# Fitting a nanobody to the protease Prp

The surface this nanobody covers is made of a helix, the strands beside it and a loop leading into that helix. It belongs to the ribosomal processing cysteine protease Prp from Eubacteriaceae. None of these binders has been made or assayed, so all structures and effects on binding are predictions.

Target sequence: MITCNFQREDGMIKSLVVNGHSGYDDIGKDIVCAAVSTLTISAINGLLEYVKLEFYYKVNEDGFLEFRIPEIYDDKQFTKAKAILETLYLGLKSIEKEYESYVKVVG

Starting nanobody: QVQLVESGGGLVQPRGSLRLSCAASGFTSSILLESWYRQAPGKEREMVSTILVLTGHTNYSDSVKGRFTISRDNAKNTVYLHMNSLKPEDTAVYYCNAMTVSGRPWGQGTQVTVSS

Predicted complex (target, then binder):
Amino acid sequence: MITCNFQREDGMIKSLVVNGHSGYDDIGKDIVCAAVSTLTISAINGLLEYVKLEFYYKVNEDGFLEFRIPEIYDDKQFTKAKAILETLYLGLKSIEKEYESYVKVVG
Amino acid sequence: QVQLVESGGGLVQPRGSLRLSCAASGFTSSILLESWYRQAPGKEREMVSTILVLTGHTNYSDSVKGRFTISRDNAKNTVYLHMNSLKPEDTAVYYCNAMTVSGRPWGQGTQVTVSS
Repeated sequence: MITCNFQREDGMIKSLVVNGHSGYDDIGKDIVCAAVSTLTISAINGLLEYVKLEFYYKVNEDGFLEFRIPEIYDDKQFTKAKAILETLYLGLKSIEKEYESYVKVVG
Repeated sequence: QVQLVESGGGLVQPRGSLRLSCAASGFTSSILLESWYRQAPGKEREMVSTILVLTGHTNYSDSVKGRFTISRDNAKNTVYLHMNSLKPEDTAVYYCNAMTVSGRPWGQGTQVTVSS
């Protein structure tokens, strides 16, 4: 099972950690891994290129992405980052709904 | 489908340099991120470096920071790992991996041996 762990402060998404084993050879599971990774990479690209935000991210030991958002003081940057992060959350919730046995979204 | 083929491995002396290549073929426009991993005998596979295809943004493990450089030639769909200041501890099979819209394919690996 893939678990997407969001942490929030005052409603703002501050981090995402994705855990789970990618060692399963199921085609259905491979597709779910790809969808989670695609959505996460899309959000990271938007934060880097569109928002111009500098932040921590890495590929973790399970082969998924994780990130942490710094405190954002500029109102325009904050609004843009919030929109991207909430879009990511909604996307992962949609995957969870379709693939309940393979994906769980927490937070 | 995306296929990955590593090359450029070999035997090298300590403090030497080596360049690995990972050529991608197939549905290469689906590639979002590429990574180098390595696995030493008796050890678990570990991440070495990553590159985001769209932005060119890179990350490195602490064990290789300052010594290794990942780069991508977008026109050739080829990722490189430039390895400098090699140590015996860098001896491993090096694997290329991609995160794509449809999967996370792996290459077969290329052996790097740093002689003591």

Residues are numbered sequentially along each chain, without an antibody numbering scheme.

## Leu52 to Phe and Leu54 to Trp

Does this CDR2 mutant weaken or strengthen association with Prp? It is predicted to weaken it greatly.

In the starting binder, Leu52 rests on target Tyr57 and Leu54 on target Asn45. The mutant cannot be placed reliably on Prp. The larger rings may crowd the interface, but neither can be blamed individually.

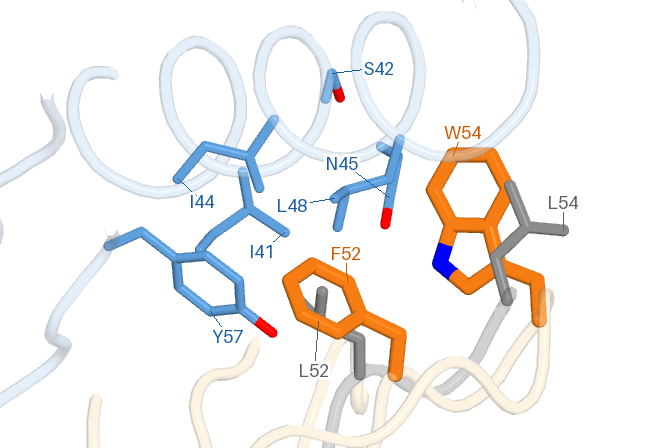
Leu52 to Phe and Leu54 to Trp near target Asn45 and Tyr57, with old side chains gray, new ones orange and target residues blue. These views use one predicted model apiece and draw its polar contacts as dashes; the text counts only contacts that most of the models share.

## Leu52 to Ile

Would this mutant improve on the starting design? No, it is a predicted setback.

Isoleucine keeps the contact with target Tyr57 and adds target Ile41. Despite gains elsewhere, binder Met99 loses target Ile41 and Val59. Branching closer to the backbone may unsettle the surrounding nonpolar packing.

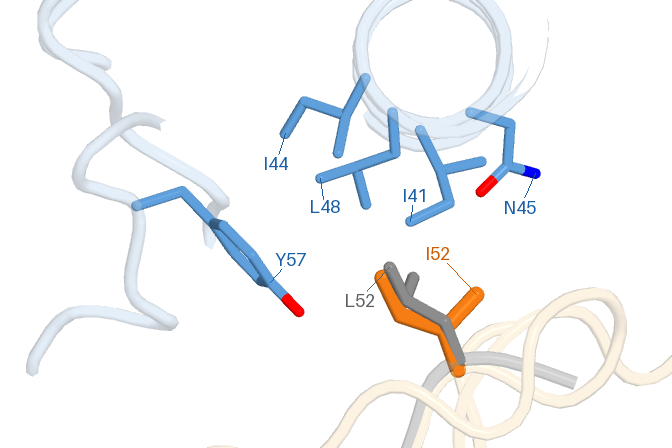
Leu52 to Ile beside target Ile41 and Tyr57.

## Leu33 to Phe and Val101 to Thr

What does this pair do to binding? It weakens predicted binding.

In CDR1, Phe33 retains leucine's contacts with target Val59 and Leu65 and adds Ile41. Binder position 101 only grazes Prp either way. Binder Met99 trades target Ile41 and Val59 for Ser37, perhaps displaced by the ring, though the two edits' effects cannot be separated.

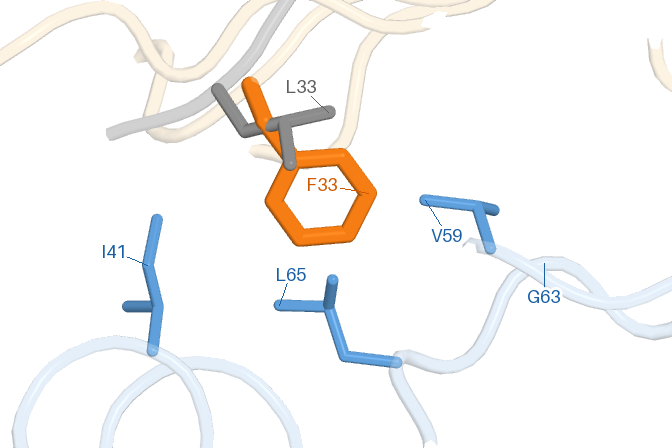
Leu33 to Phe among target Ile41, Val59 and Leu65.

## Thr100 to Trp

Is this CDR3 edit harmful or helpful to the complex? Harmful, according to the prediction.

Like threonine, tryptophan merely brushes target Ala34 and Thr38, so its bulk adds little packing. Binder Thr55 gains target Asn45 while binder Met99 loses target Val59, suggesting an indirect cost.

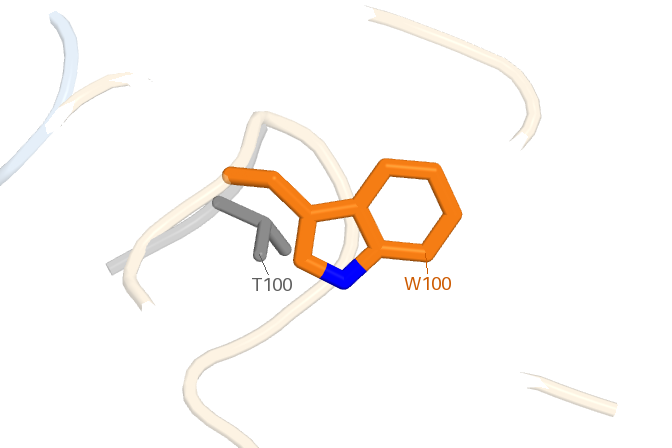
Thr100 to Trp, with no target residue near enough to draw.

## Arg104 to Tyr

Does tyrosine at this CDR3 position loosen or tighten the association? It is expected to loosen it.

Both residues hydrogen-bond to the backbone of target Gly63, but tyrosine leans on that glycine where arginine lies against target Phe64. Binder Thr50 also loses target Val59. Giving up these nonpolar partners may explain the decline.

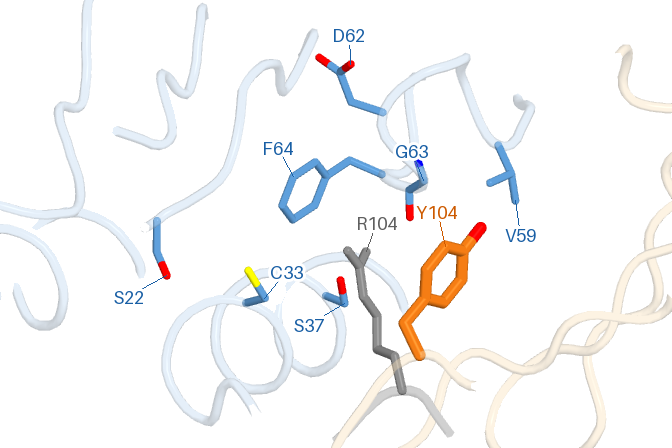
Arg104 to Tyr near target Gly63 and Phe64.

## Leu32 to Phe and Ser102 to Ala

Would swapping the starting design for this mutant be an improvement? No, it is computed to be a step back.

Phe32 keeps leucine's contacts with target Thr38 and Ile41 and adds Ser37, while binder position 102 stays at the fringe. Binder Met99 loses target Ile41, a possible cost that cannot be assigned to either edit.

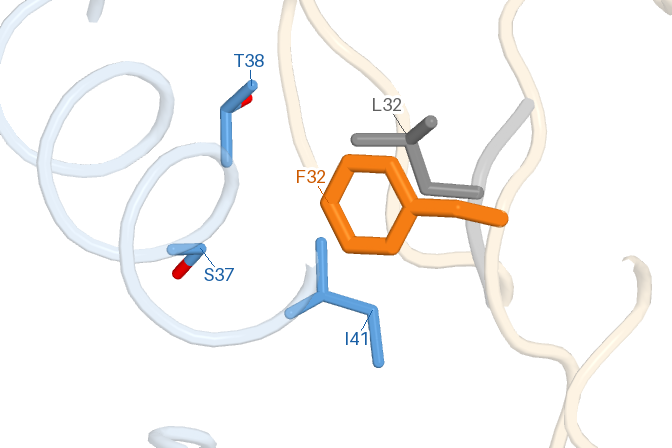
Leu32 to Phe beside target Ser37, Thr38 and Ile41.

## Arg104 to His

What does histidine here do to binding? It strengthens predicted binding.

Arginine's contacts with target Gly63 and Phe64 give way to packing against Cys33 and a hydrogen bond to Ser37, both on the target helix. A compact ring with polar nitrogens seems to suit this partly polar spot better than arginine or the larger tyrosine. This mutant becomes the best design so far, and His104 is carried forward.

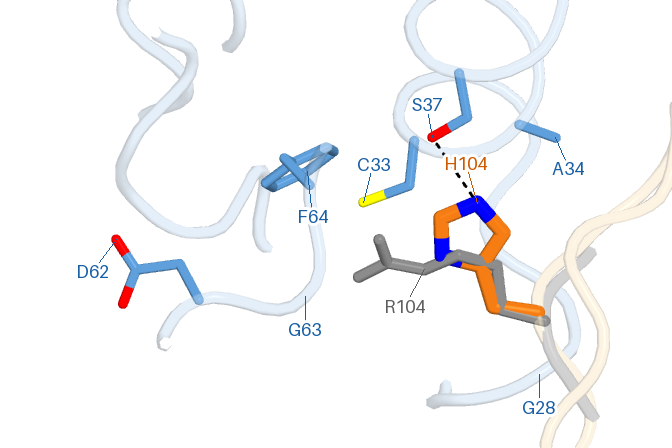
Arg104 to His among target Cys33, Ser37, Gly63 and Phe64.

## Thr50 to Ala

Does this CDR2 edit harm or help the His104 design? It harms the modelled complex.

Threonine sits against target Val59, whereas alanine only skims target Tyr57. New contacts form elsewhere, but binder Leu32, Leu54 and Met99 each lose one. Threonine's extra reach probably helps seat the binder on the strand.

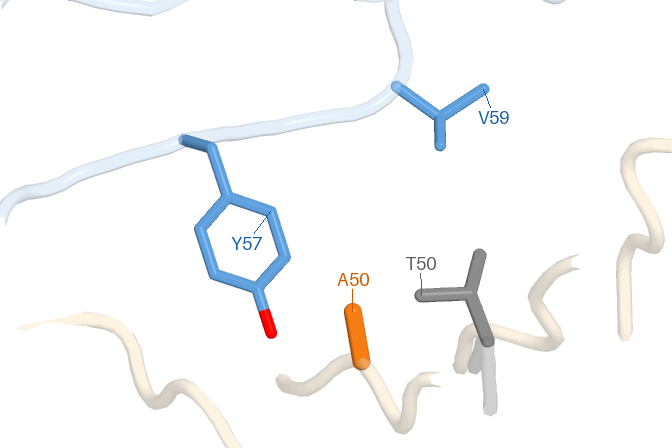
Thr50 to Ala near target Tyr57 and Val59.

## Met99 to Arg and His104 to Tyr

Is association weaker or stronger with these CDR3 edits? It is predicted to be weaker.

Arg99 keeps methionine's contact with target Ile41 but exchanges Val59 for Gly63, bonding to its backbone. Tyr104 retains target Cys33 and forms a backbone hydrogen bond with Gly28, but lacks histidine's bond to Ser37. Either that loss or the new charge beside nonpolar residues could be responsible.

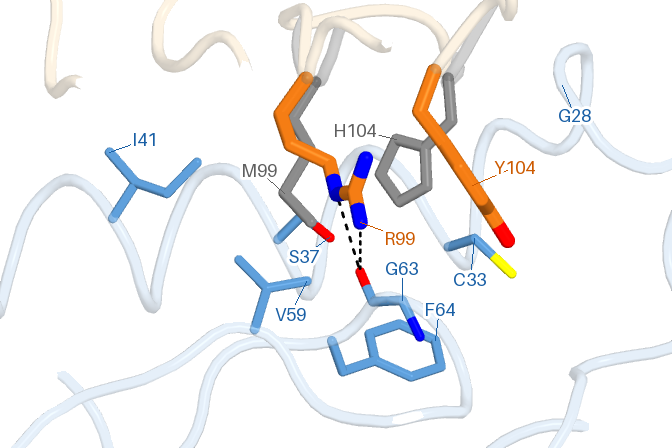
Met99 to Arg and His104 to Tyr near target Cys33, Ser37, Ile41 and Gly63.

## Leu32 to Gly and Thr58 to Pro

Would this mutant improve on the best design so far? No, it is a large predicted setback.

Leu32 covers target Thr38 and Ile41, while glycine, lacking a side chain, scarcely reaches Ile41. Binder position 58 only grazes target Tyr57 before and after. Lost helix packing is a plausible cause, although proline could also strain the binder's backbone.

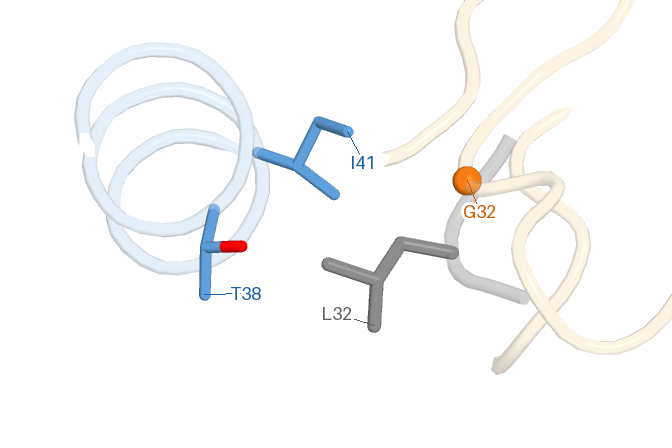
Leu32 to Gly beside target Thr38 and Ile41.

## Leu32 to Arg

What does arginine at this position do to binding? Predicted binding falls sharply.

Leucine's packing against target Thr38 and Ile41 dwindles to a faint touch on Ile41. The binder shifts, and its Thr50 loses target Val59. This single edit suggests that a long, charged side chain is a poor match for this patch of helix.

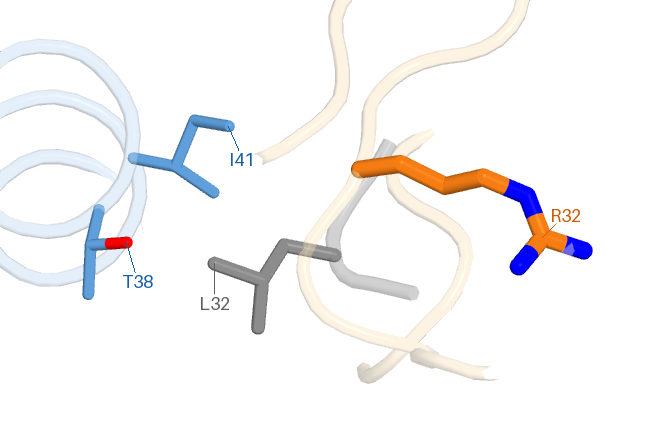
Leu32 to Arg beside target Thr38 and Ile41.

## Leu52 to Val

Is valine here harmful or helpful? It is predicted to be very harmful.

Like isoleucine, valine keeps target Tyr57 and picks up target Ile41, while binder Met99 loses that same Ile41. Both replacements branch next to the backbone, so leucine's shape appears to matter, and valine's shorter reach may add to the penalty.

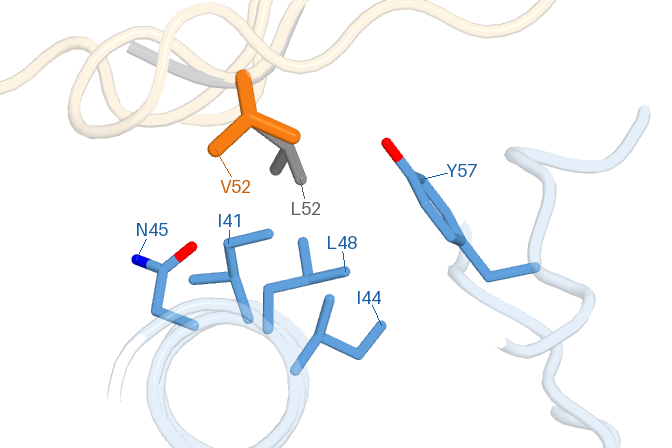
Leu52 to Val near target Ile41 and Tyr57.

## Leu33 to Val and Ser102 to Asp

Does this pair weaken or strengthen the association? It weakens the computed association.

Val33 keeps target Val59 and Leu65 and adds Ile41. Where serine hardly meets the target loop, Asp102 lies against its Gly28 and makes a backbone hydrogen bond. However, binder Leu32 loses target Thr38 and Ile41, and binder Thr50 loses target Val59, which may outweigh the pair's gains.

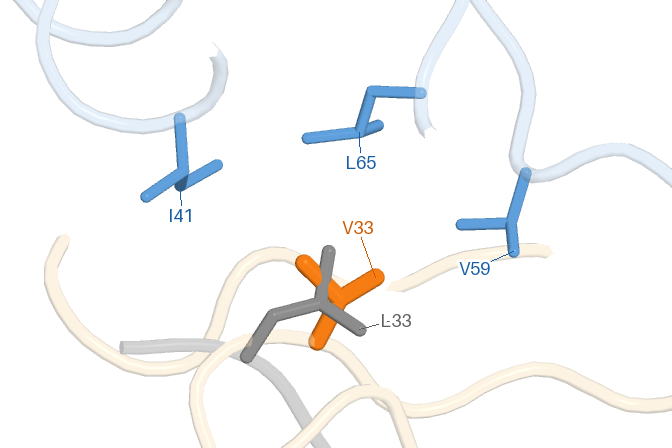
Leu33 to Val among target Ile41, Val59 and Leu65.

## Ser102 to Thr and Pro105 to Phe

Would adopting these CDR3 edits give a better binder? No, the prediction is a setback.

Two marginal binder positions now engage the target loop, Thr102 at Gly28 and Phe105 at Ile27. The binder shifts, and its Leu32, Thr50 and Leu54 lose target Thr38, Val59 and Asn45, respectively. The new loop contacts seem to come at the expense of established ones.

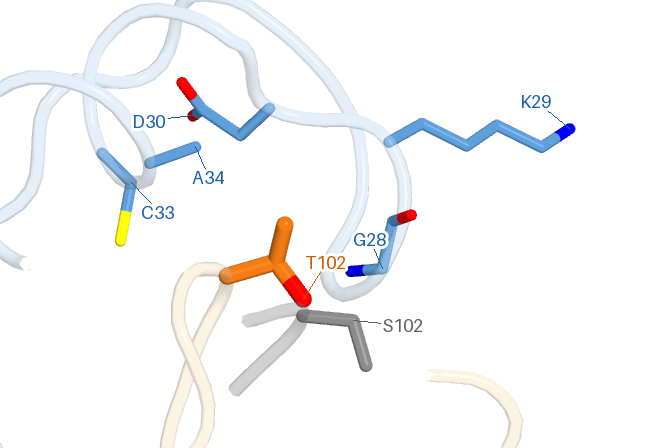
Ser102 to Thr near target Gly28 and Lys29, with the old binder laid onto the new pose.

## Leu54 to Val and His57 to Ser

What do these CDR2 edits do to binding? They are predicted to strengthen it.

Val54 still meets target Asn45. Binder Ser57 gives up histidine's packing against target Leu48 and Tyr57 but keeps a hydrogen bond to that tyrosine. Binder Leu33 gains target Ile41, and binder Thr55 gains target Asn45, so smaller side chains may let their neighbours settle in. Neither edit can be credited alone, and both join His104 in the best design so far.

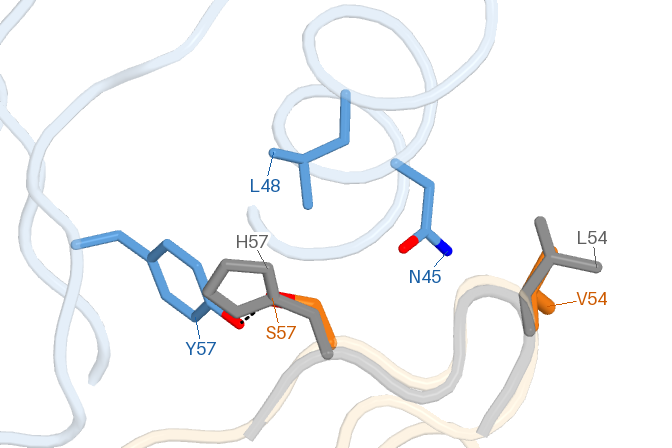
Leu54 to Val and His57 to Ser near target Asn45, Leu48 and Tyr57.

## Ser57 to Tyr

Is this edit harmful or helpful to the updated complex? It is expected to be harmful.

The binder's new tyrosine lies against target Leu48 but lacks serine's hydrogen bond to target Tyr57. Binder Thr55 loses target Leu48, and binder Leu33 loses target Ile41. The ring's packing apparently fails to repay these losses.

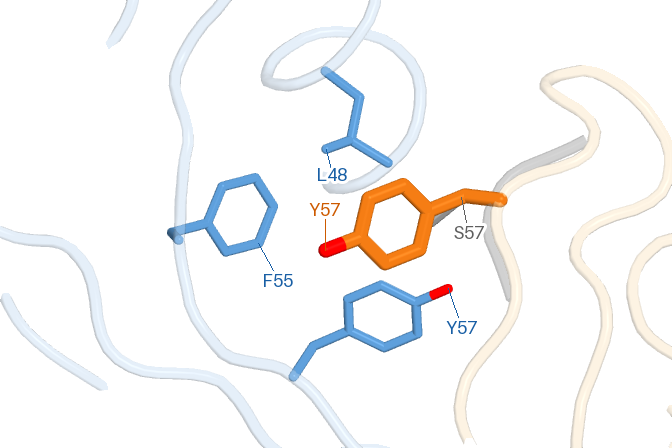
Binder Ser57 to Tyr near target Leu48, Phe55 and Tyr57.

## The resulting design

The best design overall carries Leu54 to Val, His57 to Ser and Arg104 to His. It is predicted to bind far better than the start, and its interface is modelled with confidence.

Final nanobody: QVQLVESGGGLVQPRGSLRLSCAASGFTSSILLESWYRQAPGKEREMVSTILVVTGSTNYSDSVKGRFTISRDNAKNTVYLHMNSLKPEDTAVYYCNAMTVSGHPWGQGTQVTVSS

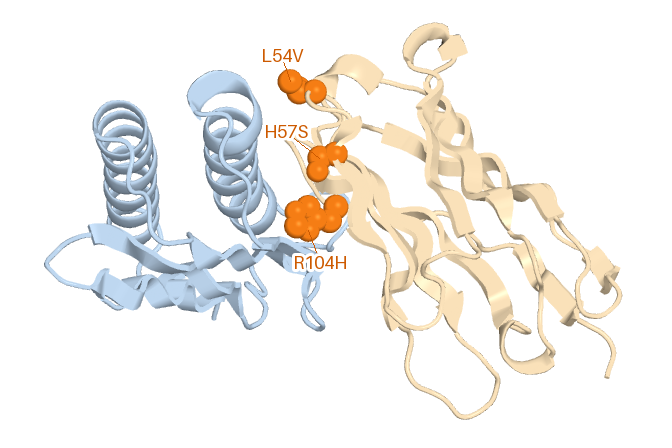
The whole final complex, with Prp pale blue, the binder pale orange and side chains that differ from the start as orange spheres.

## What Prp wants from a binder

The predictions favor a core of medium-sized, mostly nonpolar side chains. Binder Leu32 covers target Thr38 and Ile41, binder Leu33 and Met99 bridge target Ile41 and Val59, and binder Thr50 also meets Val59. At binder position 52, against target Tyr57, leucine is preferred to isoleucine or valine.

Around that core, they favor compact residues and specific hydrogen bonds. Binder His104 bonds to target Ser37 and the backbone of Ile27 while nestling against Ile27, Cys33 and Phe64. Binder Ser57 and Asn59 hydrogen-bond to target Tyr57, and binder Val54 and Thr55 cover target Asn45, though the benefit of Val54 and Ser57 is seen only as a pair.

The predictions argue against arginine at binder position 32, trimming Thr50 to alanine, and adding large rings, since every mutant that introduces Phe, Tyr or Trp fares worse, alone or with another edit. They give no reason to accept extra contacts at the price of the core packing on target Thr38, Ile41 and Val59.